# Reading the interface between a minibinder and HNT1

The target is HNT1, a fungal adenosine 5'-monophosphoramidase.

Target sequence: MSIKQDAACIFCKIIKGEIPSFKLIETAHAFSFLDIQPTSEGHALIIPKYHGGKLHSVPDEFLADVLPIAKKLAKALELDTDGIDSPVGYNLLQNNGKIAHQVVDHVHFHLIPKRDEKTGLIVGWPAQETDFEKLGQLHKKLLAKLEN

The binder is a 94-residue miniprotein with three helices.

Starting binder sequence: SRPMTRAEMKAKIEQQMRRFRIMFPLMLEGVAERYKNARERAIKAGASEEKIEQIDEDYKELVKTHKESFPKFMKEMSEALDTENKPLLAELLQ

The predicted pose of the binder on its target:
């Protein structure tokens, strides 16, 4: 699969070395580096080398290394603790669209350490009430699309 | 949130430029460390002389690229408002 790039894209420039970075792991399809405006110490970015604005615009080949890289970085950052009750965790976050807080128009995955309640991401999960009839209808519609 | 004034945008850009001036030599130290480690690993693995030379040349090219691109990038930042460089402004002003 050929690599799509955009000369004006700052992440494409970082991949090519045209913008300096604190480079971490690089593979044939992905590049990682430290965020210089971190949400918490060790905040890293993992980006596909293919220039796509949203996740669905990036070929799978260029996404395949992202999670393996995230695991290696988490281990290097000593975030690889066991147990859900561990006081140390991390978030892996990827945003699609400005409304979902994407700023750079190139797919990027944030690895954000969560070492205490005051640092890292602070997130909310407001649940909506369940309408089981609508949920069932949605399920059938999705199954029809996914079997293609 | 409210749009930034031009003066506020200029101040943020100048702040980012100062941060890059401090960080750039540290980034070069990282490039050198990765090169040193890669070369050592290749020698221990019994890599050919040709392979070692390639590692050396790749390092020289990367250092050259960084040293040439840094002043160009600094200039692009200082001119970003006047050139209406939207991708760069989005990064600098967040």
């Amino acid at each position: 699969m050929s690599i799509k790039q955009d000369a004006a894209c700052i992440f494409c420039k970082i991949i090519k070395g045209e913008i300096p970075s604190f480079k971490l792991i690089e593979t044939a399809h992905a590049f990682s580096f430290l965020d210089i405006q971190p949400t918490s110490e060790g905040h890293a970015l993992i980006i596909p080398k293919y220039h796509g604005g949203k996740l669905h615009s990036v070929p799978d080949e260029f996404l395949a290394d992202v999670l393996p890289i995230a695991k290696k970085l988490a281990k290097a950052l000593e975030l690889d603790t066991d147990g859900i009750d561990s006081p140390v965790g991390y978030n892996l976050l990827q945003n699609n669209g400005k409304i979902a807080h994407q700023v750079v128009d190139h797919v990027h995955f944030h690895l954000i350490p969560k070492r205490d309640e005051k640092t890292g991401l602070i997130v909310g999960w407001p649940a909506q009430e369940t309408d089981f009839e609508k949920l069932g209808q949605l399920h059938k519609k999705l199954l029809a699309k996914l079997e293609n | 949130s409210r749009p930034m004034t031009r003066a506020e945008m200029k101040a943020k850009i100048e702040q980012q430029m100062r941060r890059f001036r401090i960080m750039f030599p540290l980034m070069l130290e990282g490039v050198a460390e990765r090169y040193k480690n890669a070369r050592e690993r290749a020698i221990k693995a019994g890599a050919s002389e040709e392979k070692i030379e390639q590692i050396d040349e790749d390092y020289k090219e990367l250092v050259k690229t960084h040293k040439e691109s840094f002043p160009k990038f600094m200039k692009e930042m200082s001119e970003a408002l006047d050139t209406e460089n939207k991708p760069l402004l989005a990064e600098l002003l967040q």

The site on the target includes a helix bearing Ile10, Lys13, Ile14 and Lys16, followed by a loop running from Gly17 to Lys23. Two other target loops contribute Ile36, Gln37, Val103 and Val104.

All structures and binding outcomes here are computed, not measured. Each trial is compared with the template, meaning the best design up to that point.

## Trial 1: R34V

With R34V, on the binder's first helix, predicted binding is much stronger. Arg34 holds a positive charge near the target's Lys23, also positive, whereas valine rests against that lysine. Trading repulsion for nonpolar contact probably explains the gain. Elsewhere, binder His66 replaces Ser69 in hydrogen bonding to the backbone of target Gly17. The edit enters the template.

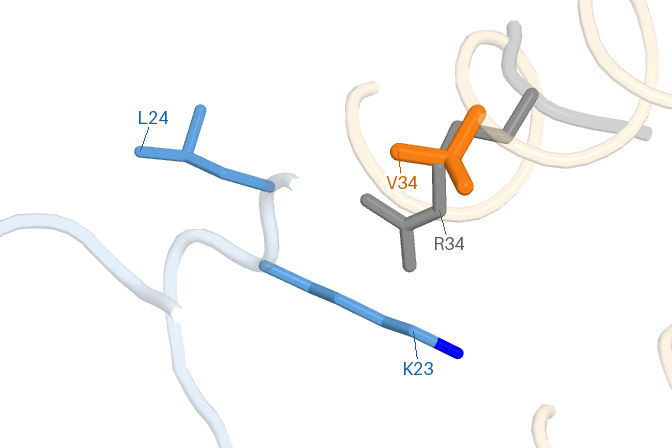
R34V beside target Lys23 and Leu24, with the old side chain gray, the new one orange and target residues blue. In every panel, a dashed line is a polar contact in that particular model; a bond that most other predictions lack is treated as absent in the text.

## Trial 2: E91W

E91W, on the third helix, is predicted to stabilize the complex. In the template, Glu91 only grazes target Gln37 and Val104. Tryptophan spreads across target Ile10, Ile14, Ile19 and Val104, a hydrophobic patch that plausibly suits an aromatic ring better than a carboxylate. Trp91 is carried forward.

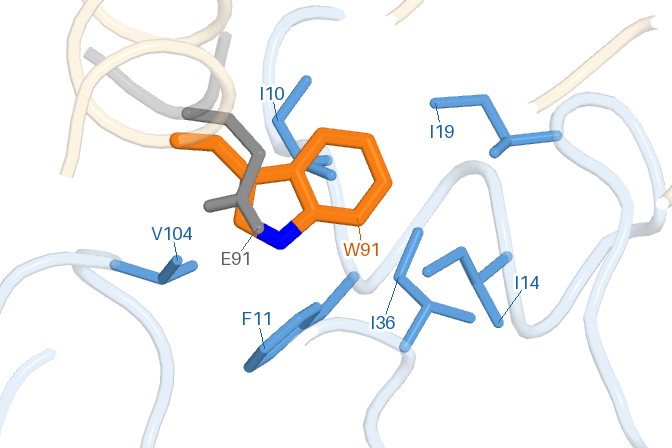
E91W among target Ile10, Ile14, Ile19 and Val104.

## Trial 3: M27V

The first-helix edit M27V is predicted to be neutral. Valine touches the same target residues as methionine, Pro20, Ser21 and Phe22, so the longer side chain seems unnecessary. The template keeps Met27.

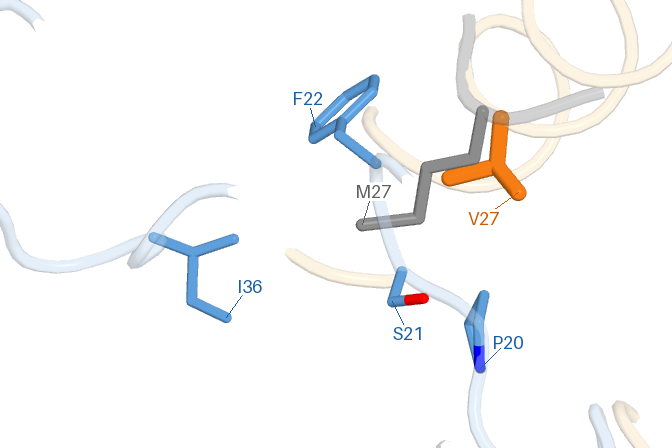
M27V with target Pro20, Ser21, Phe22 and Ile36.

## Trial 4: K12Y, F20Y, F73D, L88A

Together, K12Y, F20Y, F73D and L88A are predicted to be strongly deleterious. The variant cannot be placed reliably, so its contacts are unknown. In the template, binder Phe20 meets target Pro20 and Ile36, Phe73 meets target Ile19 and Pro20, and Leu88 meets target Ile10, while Lys12 has no consistent partner. Adding polarity or removing bulk at three hydrophobic contacts may be responsible. The edits are dropped.

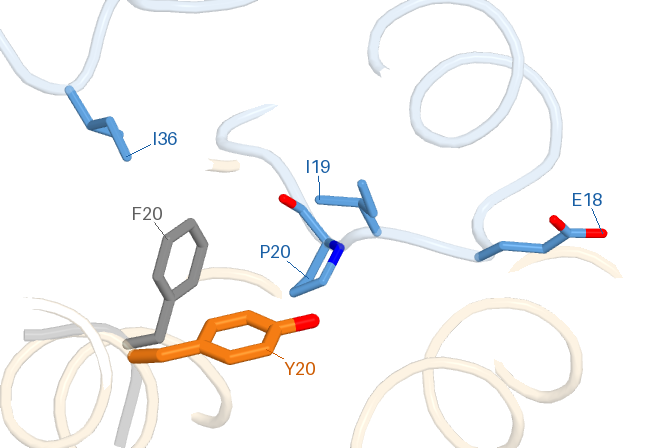
F20Y, with the variant laid onto the template's pose, near target Ile19, Pro20 and Ile36.

## Trial 5: L62E

Predicted binding is about the same with L62E, on the second helix. Leu62 lies at the fringe of target Gly17 and Lys23, and glutamate forms a salt bridge with that lysine. The attraction may be offset by the cost of stripping water from both charges. The template is unchanged.

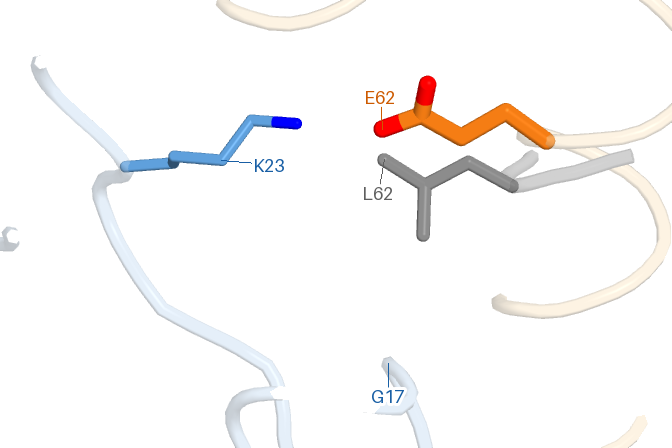
L62E near target Gly17 and Lys23.

## Trial 6: R19A

R19A, on the first helix, is predicted to destabilize the complex. Arg19 donates a hydrogen bond to the backbone of target Ile36, while alanine makes no lasting contact. The missing bond is the likely cause, and Arg19 stays.

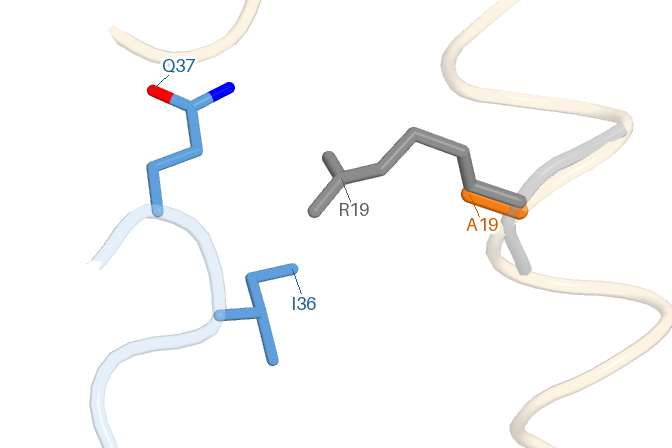
R19A beside target Ile36 and Gln37.

## Trial 7: F73V

F73V, on the second helix, leaves predicted binding essentially unchanged. Valine keeps the contact with target Ile19 but no longer reaches Pro20. Binder Phe70 and Trp91 lose target Pro20 and Ile14, respectively, while binder Thr65 gains target Glu18. A smaller hydrophobic residue appears sufficient, though the template retains Phe73.

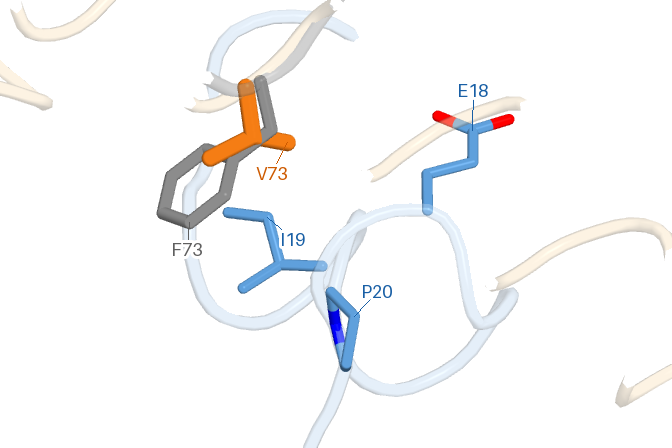
F73V with target Glu18, Ile19 and Pro20.

## Trial 8: S69R

S69R, also on the second helix, is predicted to be neutral. Serine lies against target Glu18, whereas arginine touches target Gly17 and hydrogen bonds to the backbone of Lys16. Binder His66 loses its bond to target Gly17, and binder Met23 loses target Ile36, so gains and losses may cancel. The edit is not kept.

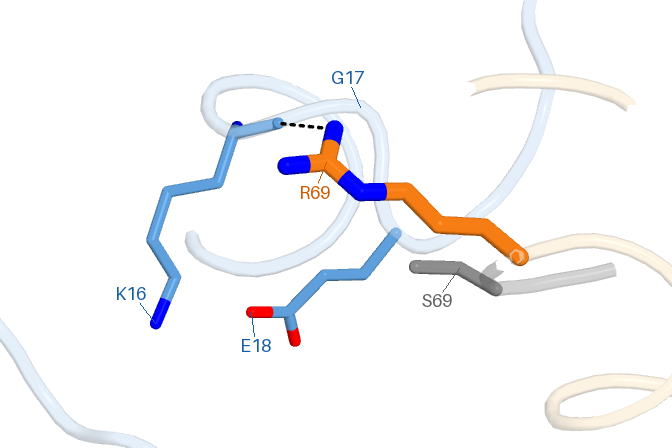
S69R alongside target Lys16, Gly17 and Glu18.

## Trial 9: T65S, F73L, L88E, Q94R

With T65S, F73L, L88E and Q94R, the modelled interface deteriorates sharply. Ser65 adds hydrogen bonds to the target backbone at Lys16 and Gly17, and Arg94 still touches target Val103. However, Leu73 only brushes target Pro20, Glu88 gives up target Ile10, and binder Glu76 loses its salt bridge to target Lys13. These losses probably outweigh the new bonds, although no single edit can be blamed. The template stands.

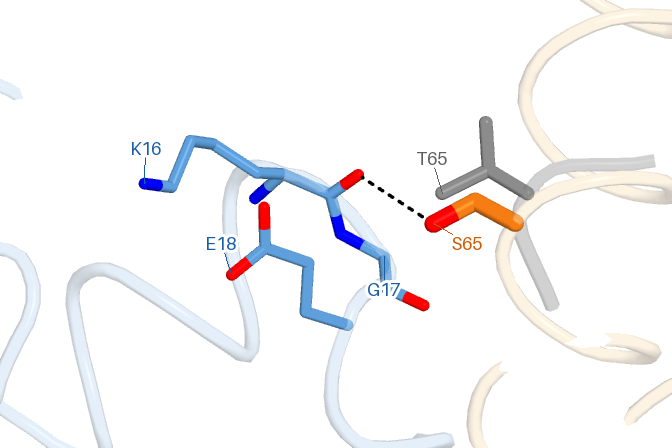
T65S near target Lys16, Gly17 and Glu18.

## Trial 10: Q16Y, L26I, E76R, Q94M

Combining Q16Y, L26I, E76R and Q94M makes predicted binding much weaker. Tyr16 gains packing against target Ile36 and Gln37, while Ile26 and Met94 preserve contacts with target Phe22 and Val103, respectively. Arg76 replaces the salt bridge to target Lys13 with a like-charge pair, and binder Phe70 and Phe73 lose target Pro20. Repulsion and looser packing on the loop could both contribute. None of the edits is retained.

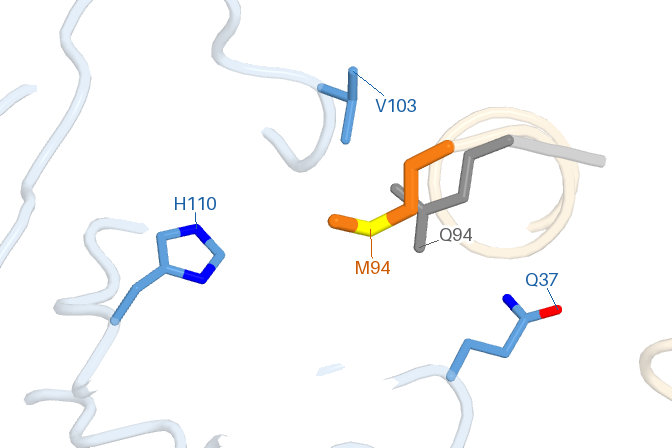
Q94M with target Gln37, Val103 and His110.

## Trial 11: M27V, V34I, L62E, S69N

With M27V, V34I, L62E and S69N, the modelled interface improves. Val27 preserves methionine's contacts. Ile34 sits against target Lys23, which Val34 only skims in the current template, and Glu62 forms a salt bridge with the same lysine. Asn69 keeps contact with target Glu18 and takes over binder His66's hydrogen bond to the backbone of target Gly17.

M27V and L62E are each predicted to be neutral alone, so the gain may come from the other two edits or from the combination. All four enter the template.

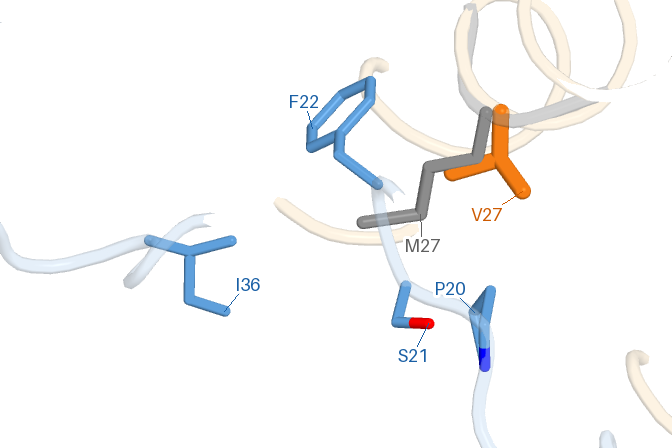
M27V beside target Pro20, Ser21, Phe22 and Ile36.

## Trial 12: I34M

I34M is predicted to be neutral. Methionine lies against target Lys23 as isoleucine does, suggesting that this position accepts nonpolar side chains of different shapes. Ile34 remains.

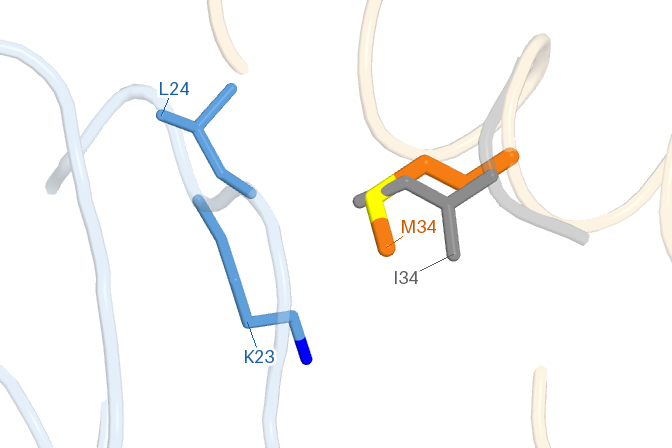
I34M near target Lys23 and Leu24.

## Trial 13: F24Y, E62N, F73R, A90K

F24Y, E62N, F73R and A90K are together predicted to destabilize the complex severely. No dependable bound arrangement emerges, leaving only the old contacts as a guide. Binder Phe24 and Phe73 both touch target Pro20, Glu62 pairs with target Lys23, and Ala90 grazes target Val103. Greater polarity and positive charge may be a poor match for a hydrophobic site flanked by lysines. The variant is set aside.

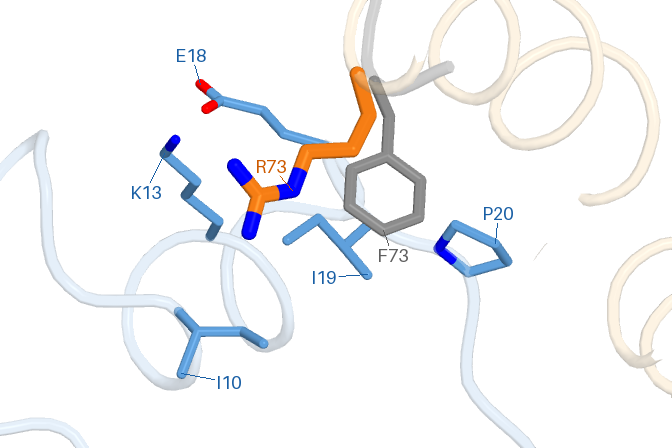
F73R with target Lys13, Glu18, Ile19 and Pro20.

## Trial 14: L26K, T65S, H66E, F73Q

The set L26K, T65S, H66E and F73Q is predicted to be highly deleterious. Lys26 still touches target Phe22, and binder positions 65 and 66 make little contact before or after. Gln73 keeps target Ile19 and hydrogen bonds to target Lys13, but loses Pro20. Binder Glu62 and Asn69 also lose their bonds to target Lys23 and Gly17, so the cost may extend beyond the edited positions. The template is kept.

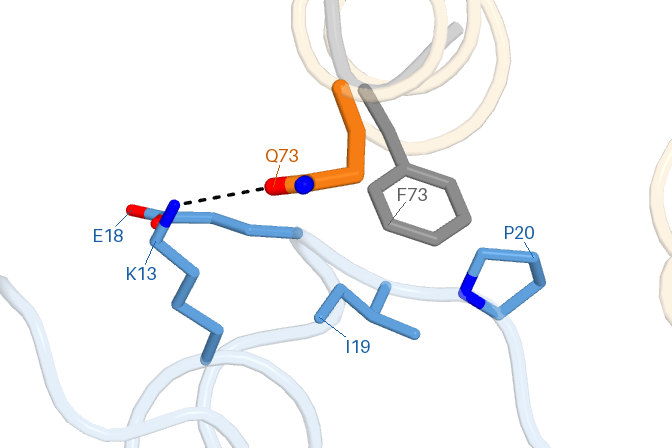
F73Q among target Lys13, Glu18, Ile19 and Pro20.

## Trial 15: W91Y

Predicted binding holds steady with W91Y. Tyrosine retains target Ile10 but not Ile14, Ile19 or Val104. The contacts do not explain why this loss is tolerated, though an aromatic ring on Ile10 may be enough. Trp91 stays.

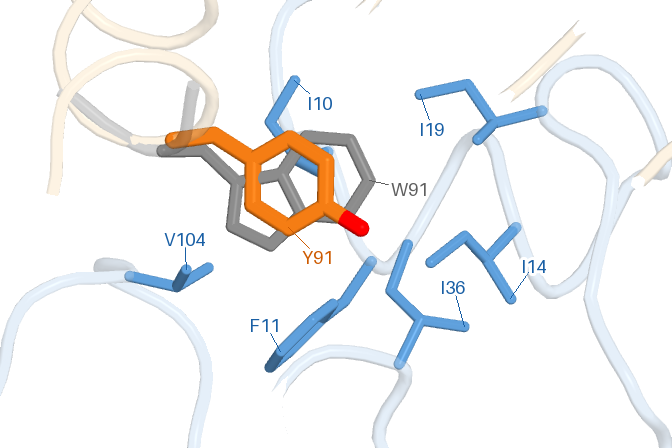
W91Y with target Ile10, Ile14, Ile19 and Val104.

## Trial 16: L26A, F70W, F73A, E76K

With L26A, F70W, F73A and E76K, predicted binding is weaker. Ala26 and Trp70 maintain contact with target Phe22 and Pro20, respectively. Ala73 loses target Ile19 and Pro20, and Lys76 puts a positive charge beside target Lys13 in place of the salt bridge. Either change could account for the decline, and the edits are discarded.

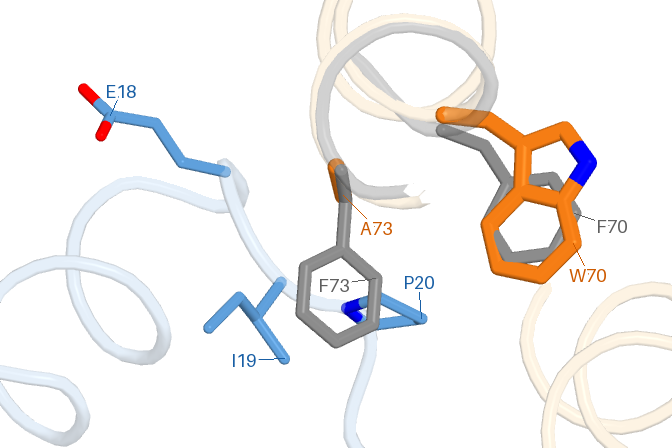
F73A and F70W near target Glu18, Ile19 and Pro20.

## Trial 17: H66S

H66S, on the second helix, is predicted to be neutral. His66 now only skims target Gly17 and Pro20, and serine has no regular partner. Binder Glu62 also loses its salt bridge to target Lys23, which suggests that this pair contributes little. His66 is retained.

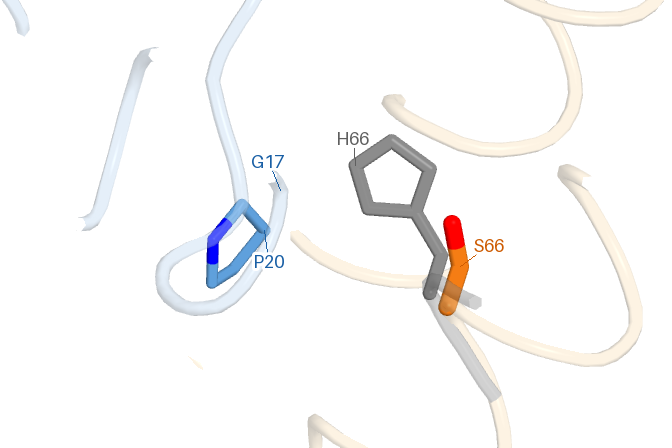
H66S beside target Gly17 and Pro20.

## Trial 18: L26I, V27L, H66M, A90K

Under L26I, V27L, H66M and A90K, the modelled interface deteriorates. Ile26 and Leu27 keep their target partners, Met66 has none, and Lys90 gains a hydrogen bond to the backbone of target Val103. Yet binder Phe24 loses target Pro20, and binder Ile34 and Glu62 both lose target Lys23. The edits may jointly shift how the binder sits on the loop. They are not adopted.

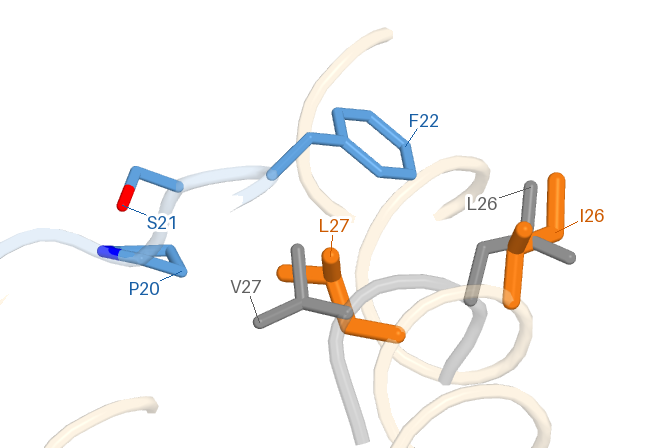
V27L and L26I with target Pro20, Ser21 and Phe22.

## The final design

The best design is the template from trial 11, which differs from the start by M27V, R34I, L62E, S69N and E91W. Its predicted binding is much stronger than that of the start, and its interface is modelled with confidence.

Final binder sequence: SRPMTRAEMKAKIEQQMRRFRIMFPLVLEGVAEIYKNARERAIKAGASEEKIEQIDEDYKEEVKTHKENFPKFMKEMSEALDTENKPLLAWLLQ

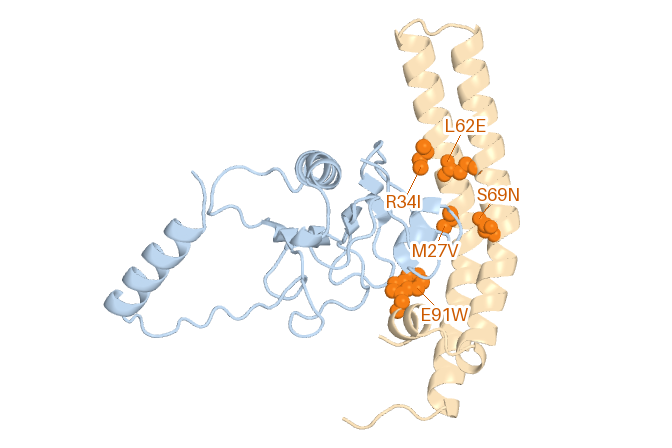
The whole final complex, with the target pale blue, the binder pale orange and side chains that differ from the start as orange spheres.

## What HNT1 wants from a binder

The predictions favor hydrophobic coverage of the target's Ile19, Pro20, Phe22 and Ile36, supplied by binder Phe20, Met23, Phe24, Leu26, Val27, Phe70 and Phe73. Size is somewhat flexible, since valine serves at both 27 and 73. Binder Leu88 and Trp91 extend this coverage to target Ile10.

Single edits give the clearest support for a nonpolar residue at binder position 34, an aromatic one at 91, and Arg19 reaching the backbone of target Ile36. The favored design also pairs binder Glu76 with target Lys13 and bonds binder Asn69 to target Gly17, although neither contribution is isolated. The salt bridge from binder Glu62 appears optional.

The predictions argue against arginine at binder position 34, next to target Lys23. Less certainly, because the evidence comes from combined edits, they disfavor positive charge at 76, polar residues or alanine at 73, and a small or charged residue at 88. Extra hydrogen bonds do not appear to rescue variants that lose both hydrophobic packing and charge complementarity.